Engineer: The target is the ATP synthase delta subunit from Flavobacteriia, possibly just one domain of it, and the binder is a 68-residue minibinder.

Target: MSNARAAHRYAKALLDLAVERNELDRVQQDLNDVKASIRESREFRNLLASPVIKPHQKVQVLKAIFESSLSNTTNMFLALLVDHGREGITAEVIDSFHTGYLKVKGITHATVTSSTPLSAELRNKFTLLVKEMTGNEVELEEKVNAEIIGGFVLRVGDKQIDTSVAGQLHELKQQYKDNLYVADY

Starting design: MSKLERLAEFLFDILKEQWLENGIGSVSIEIYDPDGKEIMELEASFGDKNIKNPDEFFEKYKKFFKKQ

Here is the predicted structure of the unmutated complex.
Amino acid sequence: MSNARAAHRYAKALLDLAVERNELDRVQQDLNDVKASIRESREFRNLLASPVIKPHQKVQVLKAIFESSLSNTTNMFLALLVDHGREGITAEVIDSFHTGYLKVKGITHATVTSSTPLSAELRNKFTLLVKEMTGNEVELEEKVNAEIIGGFVLRVGDKQIDTSVAGQLHELKQQYKDNLYVADY
Amino acid sequence: MSKLERLAEFLFDILKEQWLENGIGSVSIEIYDPDGKEIMELEASFGDKNIKNPDEFFEKYKKFFKKQ
Repeated sequence: MSNARAAHRYAKALLDLAVERNELDRVQQDLNDVKASIRESREFRNLLASPVIKPHQKVQVLKAIFESSLSNTTNMFLALLVDHGREGITAEVIDSFHTGYLKVKGITHATVTSSTPLSAELRNKFTLLVKEMTGNEVELEEKVNAEIIGGFVLRVGDKQIDTSVAGQLHELKQQYKDNLYVADY
Repeated sequence: MSKLERLAEFLFDILKEQWLENGIGSVSIEIYDPDGKEIMELEASFGDKNIKNPDEFFEKYKKFFKKQ
């Protein structure tokens, strides 16, 4: 079984439990904290990946780190991953849980990739726009890619939204070129 | 204001901000419903340094979308 399939199964089980116990937001917050620890600590990543550290020793280290800060549900789940020999895929489980969390909460995920970071004003405007368009709360993921090279291009990936949009954009582009020619005069 | 008009304003506002800073700009947007289905994908870019008044340019062309 692939790590992705195993991670999905563990994430689904935790998601179902968190919903049943009405702990969904707390468990998501707990998992964000665990993922931050994985991201920020090579020693923690090495602990999770170690083939020589015994399971009960890994559980004791997890308790020492997290027992006072995470919910009992999240702590028991991390121990379960260790007991099943699956602690090495903890990050993948967290990512799969987050996907299910968005689905249960009815949250629209939106990614904006731009050549420079968005201003706070534009980030807020985008979030409000997407919320109004979808009727859902919005989680915004912002990415910066300085290698994006432009001319004047507008593409709409969903051809089924409005074919008249492409015609109007083409006519707008032609009028723009005409105005620039006159302005250079 | 229609969805098209709001989309156009957003895209132009991003491109205008990036153009004012760098003379070029681009943005790619992907939006997913809660089930993970992609419901919208947009790309826009702009890199014409010969535009002398970007405010006038973007306001002029936003009007095309208000009639939707």

How does the binder sit?

Analyst: The structures and outcomes here all come from evaluating computer-modelled interfaces, not from measurement. The starting design has two helices and two strands, and no reliable predicted placement on the target. I use numbers up to 68 for binder residues and higher ones for target residues.

Engineer: What does E41M/F64L do?

Analyst: E41 in the second strand and F64 in the second helix have no dependable contacts to begin with. The design ranks better and becomes the best design so far. M41 lies against target G157 and forms a main-chain hydrogen bond with it. L64 packs on V165 and L169, and its backbone bonds to K173. Leucine may suit that nonpolar surface, but neither mutation can be credited separately.

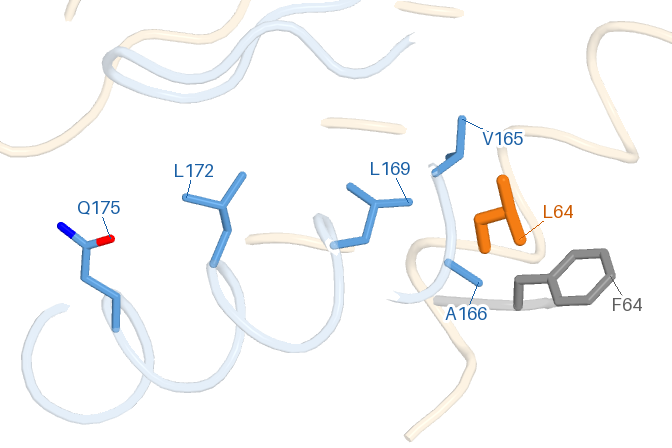
F64L beside target V165, L169 and L172, with the old side chain gray, the new one orange and target residues blue. Only one of the repeated predictions is pictured each time, with dashes for its possible hydrogen bonds; a bond that most other predictions lack is treated as absent in the text.

Engineer: And K3T/L4M/F10N/I31V on top of that?

Analyst: In the first helix, K3 contacts target M133 and forms a salt bridge with D184, L4 touches K173, and F10 rests on L122, K125 and F126. I31, in the first strand, meets V130 and M133. This ranks far worse, with no reliable placement. Polar asparagine and shorter valine plausibly weaken the hydrophobic packing, though any of the mutations could contribute.

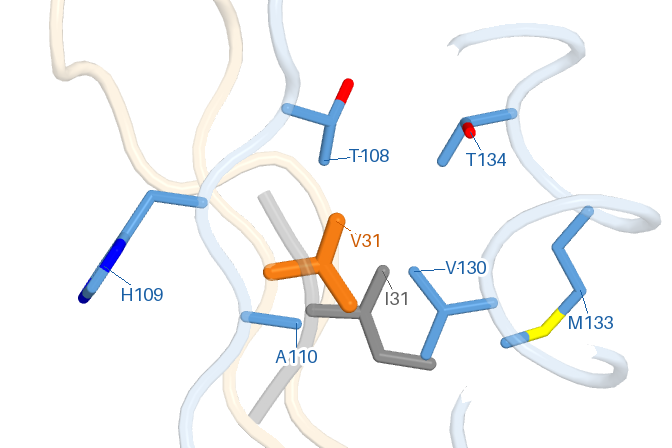
I31V near target A110, V130 and M133.

Engineer: What about L42A alone?

Analyst: L42, in the second strand, leans on target V156. With alanine the design ranks higher, so it is now the best design so far. A42 still touches V156, but the binder shifts: L4 and L7 also reach V156, L7 leaves F126, and D13 forms a salt bridge with K125. The smaller side chain probably makes room for the first helix.

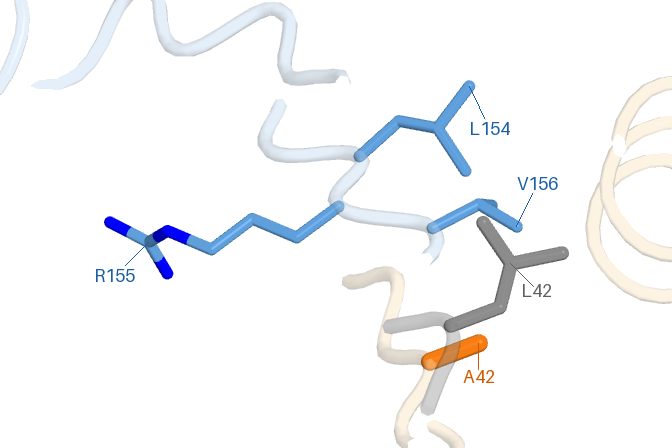
L42A beside target L154, R155 and V156.

Engineer: How does G25M fare?

Analyst: G25, in the first strand, only grazes target S115 and I148. The design ranks worse. Methionine makes no more contact than glycine. Elsewhere, E17 gains L122, L7 loses L129, and Q18 trades its hydrogen bond with S115 for one with the T116 backbone. Glycine's flexibility may matter here.

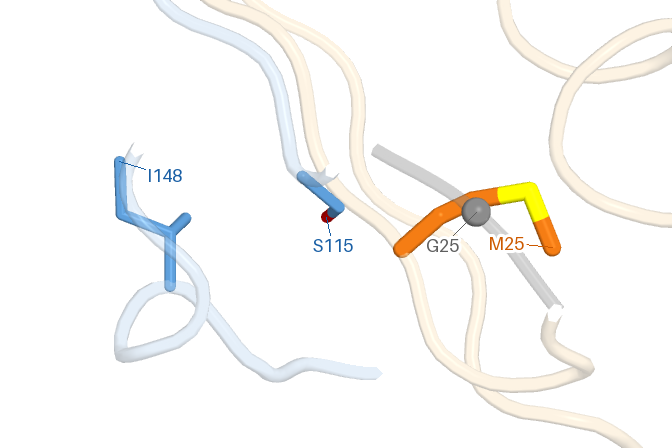
G25M near target S115 and I148.

Engineer: What happens with I14M/D48N?

Analyst: I14, in the first helix, packs on target L118, while loop residue D48 brushes G151. The pair ranks lower. M14 reaches L122 as well as L118, and N48 has no consistent contact. These small differences do not explain the drop.

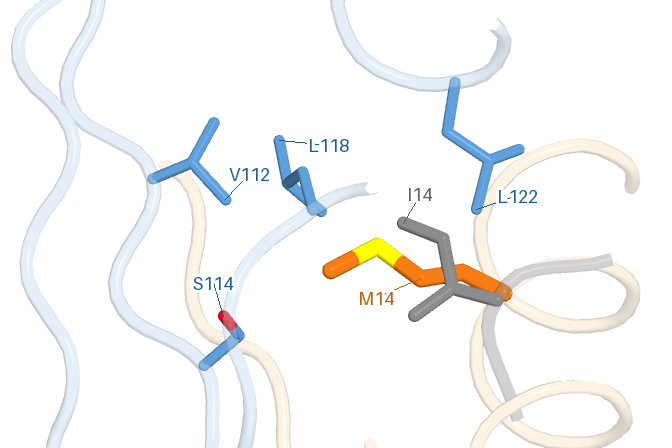
I14M near target L118 and L122.

Engineer: And Q18V/S26T?

Analyst: Q18, in the first helix, hydrogen-bonds to target S115 and T116. S26, in the first strand, pairs with the S115 backbone and bonds to the E147 backbone. This design ranks worse. V18 hardly reaches its former partners, and T26 keeps S115 but loses E147. Valine's side chain cannot hydrogen-bond, and the lost polar contacts are a likely cost.

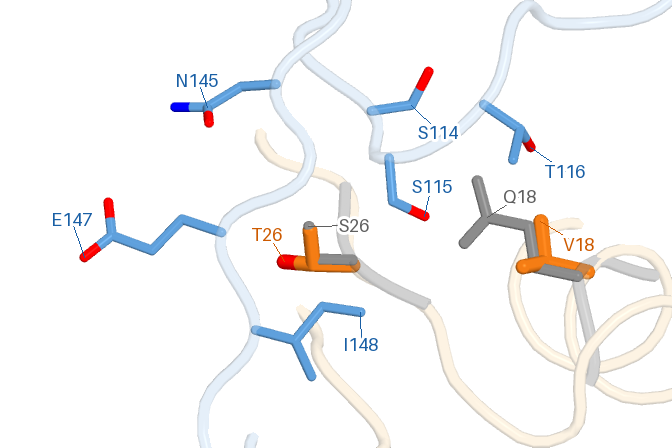
Q18V and S26T around target S115, T116 and E147.

Engineer: What comes of I24V/E30D/Y61L/F65L?

Analyst: Loop residue I24 touches target I148, and E30 pairs with the T111 backbone. In the second helix, Y61 covers F152, I161 and T163, and F65 covers L154, V156 and K159. The combination ranks lower. V24 and D30 keep their contacts, but L61 meets F152 and L172, and L65 only L154. Binder F12 and F57 also lose F152. Despite gains elsewhere, the leucines may cover this hydrophobic face less well than the rings.

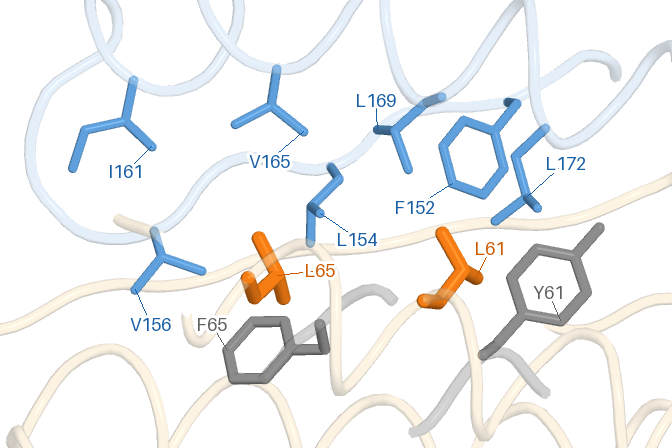
Y61L and F65L against target F152, L154, V156 and I161.

Engineer: What about L4M/Y32L?

Analyst: L4 lies on target V156, and Y32, in the first strand, uses its backbone to bond to T108 and H109. The ranking hardly changes, and the mutations are not kept. M4 still meets V156, while L32 holds H109 but loses T108. Strand pairing runs through the main chain, which may explain the tolerance at 32.

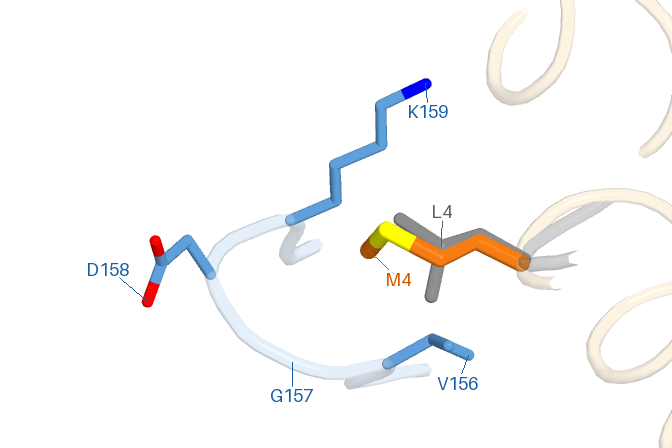
L4M beside target V156 and K159.

Engineer: And F12M?

Analyst: F12, in the first helix, packs on target F152 and L154. It ranks about the same and is not carried forward. M12 keeps both partners, and binder M40 picks up G157. A nonpolar side chain seems sufficient here, even without a ring.

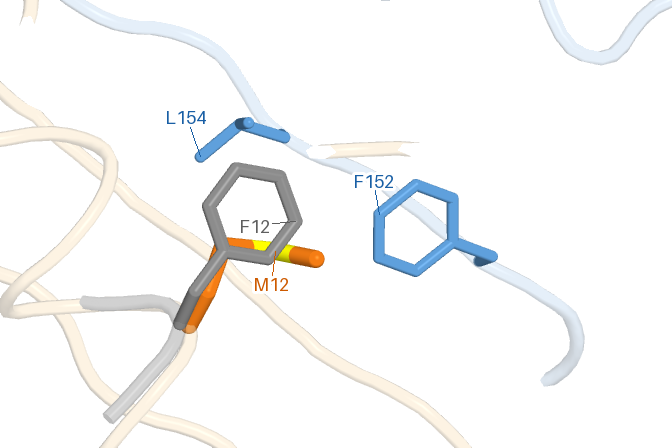
F12M against target F152 and L154.

Engineer: What does S26T do by itself?

Analyst: S26 bonds to target S115 and the E147 backbone. Threonine ranks worse. It adds packing on S115, but the E147 bond goes, as does binder Q18's bond to T116. The extra methyl may disturb this polar network in these surroundings.

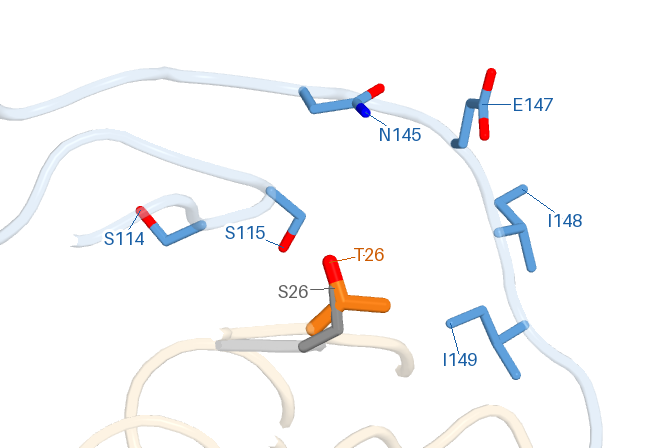
S26T near target S115 and E147.

Engineer: How about K3Y/S28L?

Analyst: K3 packs on target M133 and bonds to its backbone, while S28 pairs with the T113 backbone. The design ranks level with the best design so far, which stays. Y3 touches E132 and M133, moving the hydrogen bond to E132, and L28 preserves the pairing. F10 loses K125 and Q18 loses T116, so gains and losses may cancel.

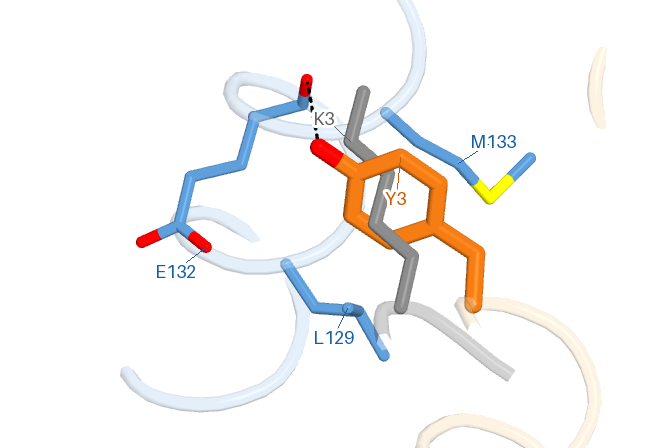
K3Y beside target E132 and M133.

Engineer: And Y32N/F65E?

Analyst: Y32 bonds to target T108 and H109 through its backbone, and F65 sits on L154, V156 and K159. This ranks far lower, and the binder has no dependable position. A negative charge against leucine and valine is a plausible cause, since burying it means shedding water. Asparagine, which favors strands less than tyrosine does, could also contribute.

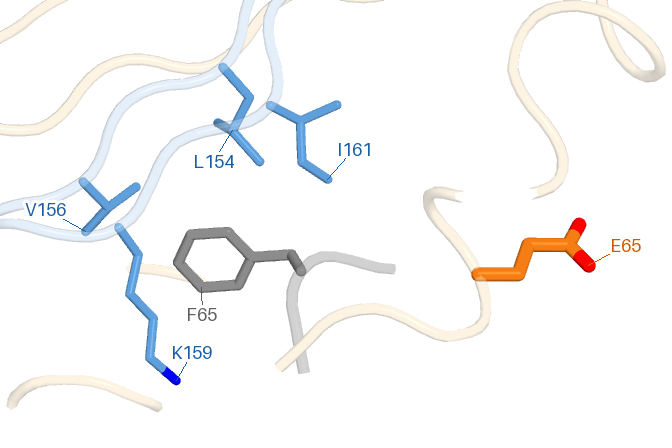
F65E laid onto the earlier design's pose, near target L154, V156, K159 and I161.

Engineer: What about F10V/F12L/E21K/S26T?

Analyst: F10 contacts target L122, K125 and F126, and F12 contacts F152 and L154. E21, also in the first helix, skims T116, and S26 bonds to S115 and E147. Together they rank better, giving a new best design so far. V10 keeps K125 and F126, L12 keeps both partners, K21 grazes P117, and T26 again loses E147. Meanwhile L7 regains F126, I14 reaches L122, and E17 bonds to the S119 backbone. Smaller side chains may let the helix settle closer. S26T ranks worse alone, so the other mutations either outweigh it or change its effect.

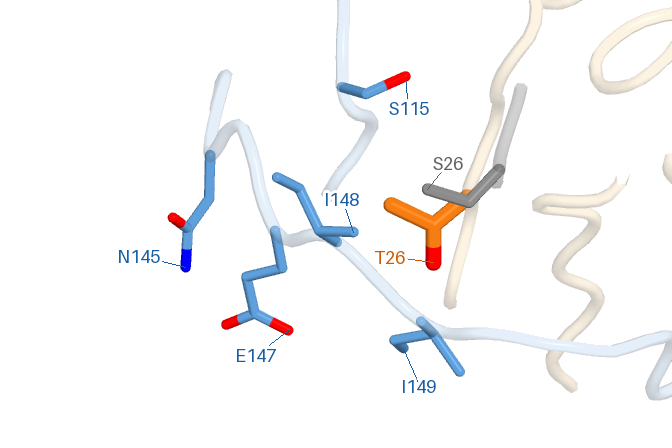
S26T among target S115, N145 and E147.

Engineer: And I14M on this background?

Analyst: I14 now packs on target L118 and L122. The ranking is essentially unchanged, so isoleucine stays. M14 adds F126, while T26 loses one of its bonds to S115. Either hydrophobic side chain appears to fit. That hints at D48N as the cost in I14M/D48N, although the backgrounds differ.

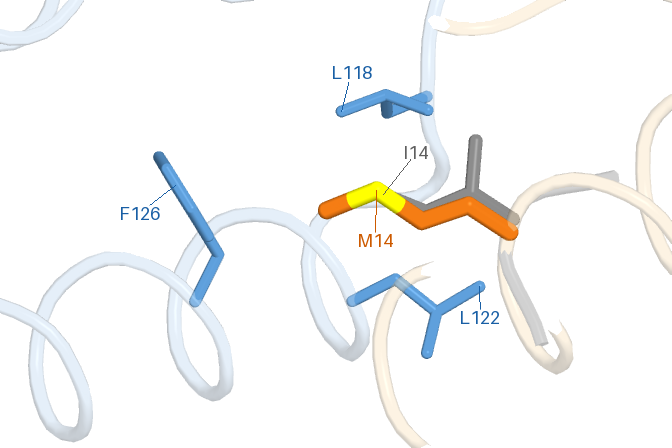
I14M against target L118, L122 and F126.

Engineer: What does E17W/I31D/S45F/Q68Y do?

Analyst: E17 hydrogen-bonds to target S119 and touches L122, and I31 packs on V130. S45, in the second strand, touches I149 and pairs with V153. The backbone of terminal Q68 bonds to K159. The design ranks far worse, with no trustworthy placement. Aspartate brings charge to a hydrophobic contact, and the large rings may crowd their sites, but the causes cannot be separated.

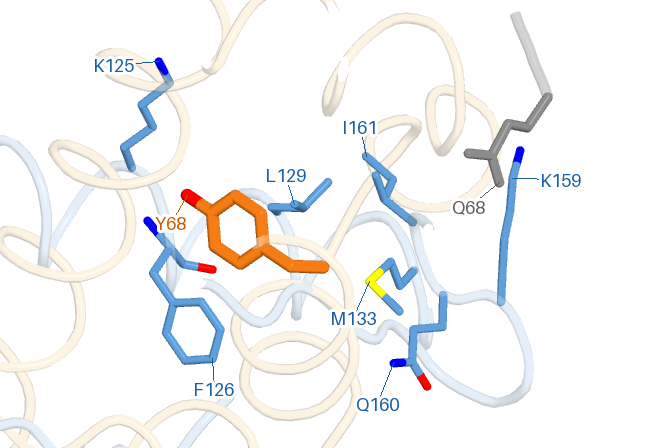
Q68Y laid onto the earlier design's pose, with target K159, Q160 and I161 among the residues drawn.

Engineer: And R6K/A8K?

Analyst: Both lie in the first helix. R6 touches target L129 and forms a salt bridge with E132, while A8 only just reaches L154 and V156. The pair ranks much lower. K6 keeps arginine's contacts, and K8 meets L154 and gains a salt bridge with D162. However, L7 loses F126 and V156, and L12 loses L154. The long, charged side chain at 8 probably disrupts the surrounding packing, though it is not tested alone.

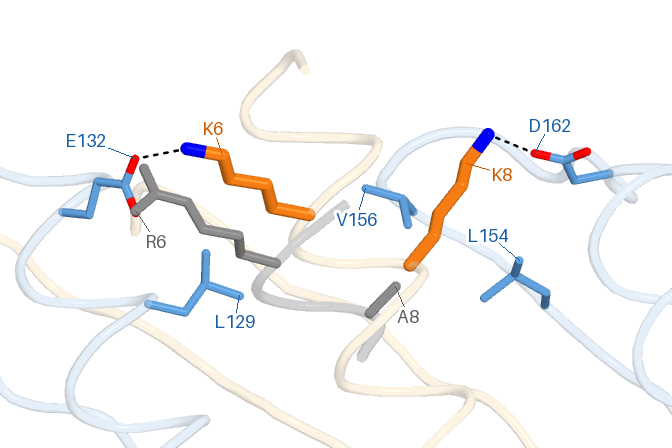
R6K and A8K near target L129, E132, L154 and D162.

Engineer: What about M41E/F46V?

Analyst: In the second strand, M41 pairs with the backbone of target G157, and F46 packs on F152. This ranks higher and takes over as the best design so far. Both contacts survive. L11 and A44 gain L154, while Q18 loses a bond to S114 and Q68 one to K159. Valine suits strands and may allow closer packing, but its share is not isolated. Restoring E41 shows that methionine is not required in this background.

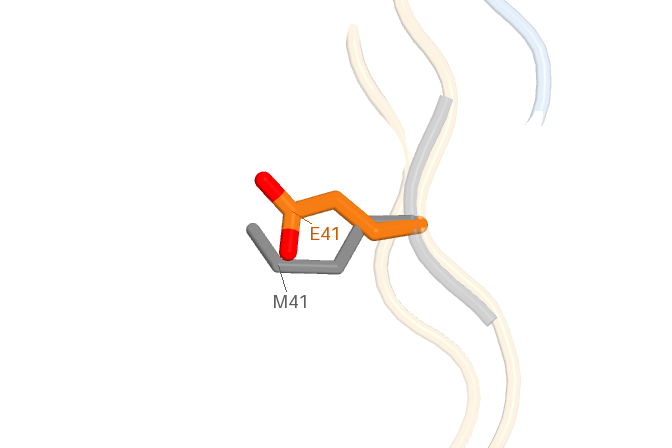
M41E, with no target residue close enough to be drawn.

Engineer: Which design is best overall?

Analyst: That one, which carries F10V/F12L/E21K/S26T/L42A/F46V/F64L relative to the start. It ranks far better than the starting design, and its interface is confidently predicted.

Final design: MSKLERLAEVLLDILKEQWLKNGIGTVSIEIYDPDGKEIMEAEASVGDKNIKNPDEFFEKYKKLFKKQ

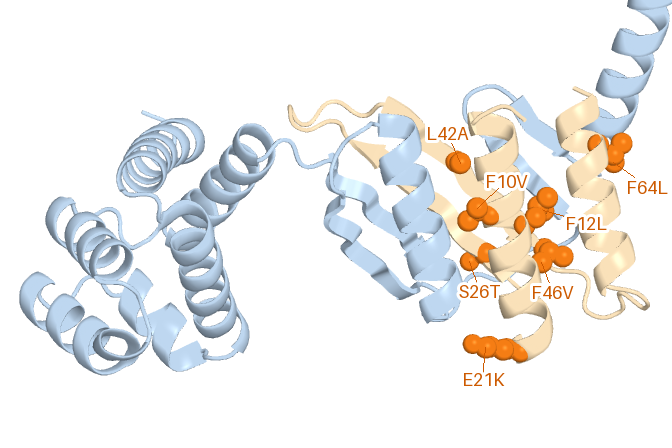
The whole final complex, with the target pale blue, the binder pale orange and side chains that differ from the start as orange spheres.

Engineer: So what does this target want from a binder?

Analyst: The predictions favor backbone pairing along two target strands. Binder 26, 28, 30 and 32 follow target S115, T113, T111 and H109, while 41, 43, 45 and 47 follow G157, R155, V153 and G151.

They also favor nonpolar side chains on two surfaces. Binder L7, V10, I14, I29 and I31 cover the patch formed by target L118, L122, F126, L129 and V130. Binder L11, L12, V46, Y61, L64 and F65 cover F152, L154, V156 and I161. The best design has aromatic rings at 61 and 65, alanine at 8 and 42, and glycine at 25. Around these, binder R6, D13, D35 and E43 form salt bridges with target E132, K125, K103 and R155, and E17 and Q18 hydrogen-bond to the S115–S119 loop.

The predictions disfavor methionine at 25. They also argue against charge at 8, 31 or 65 and asparagine at 10, though that evidence comes only from combined mutations. An added contact is not enough to improve predicted binding if the packing around it suffers.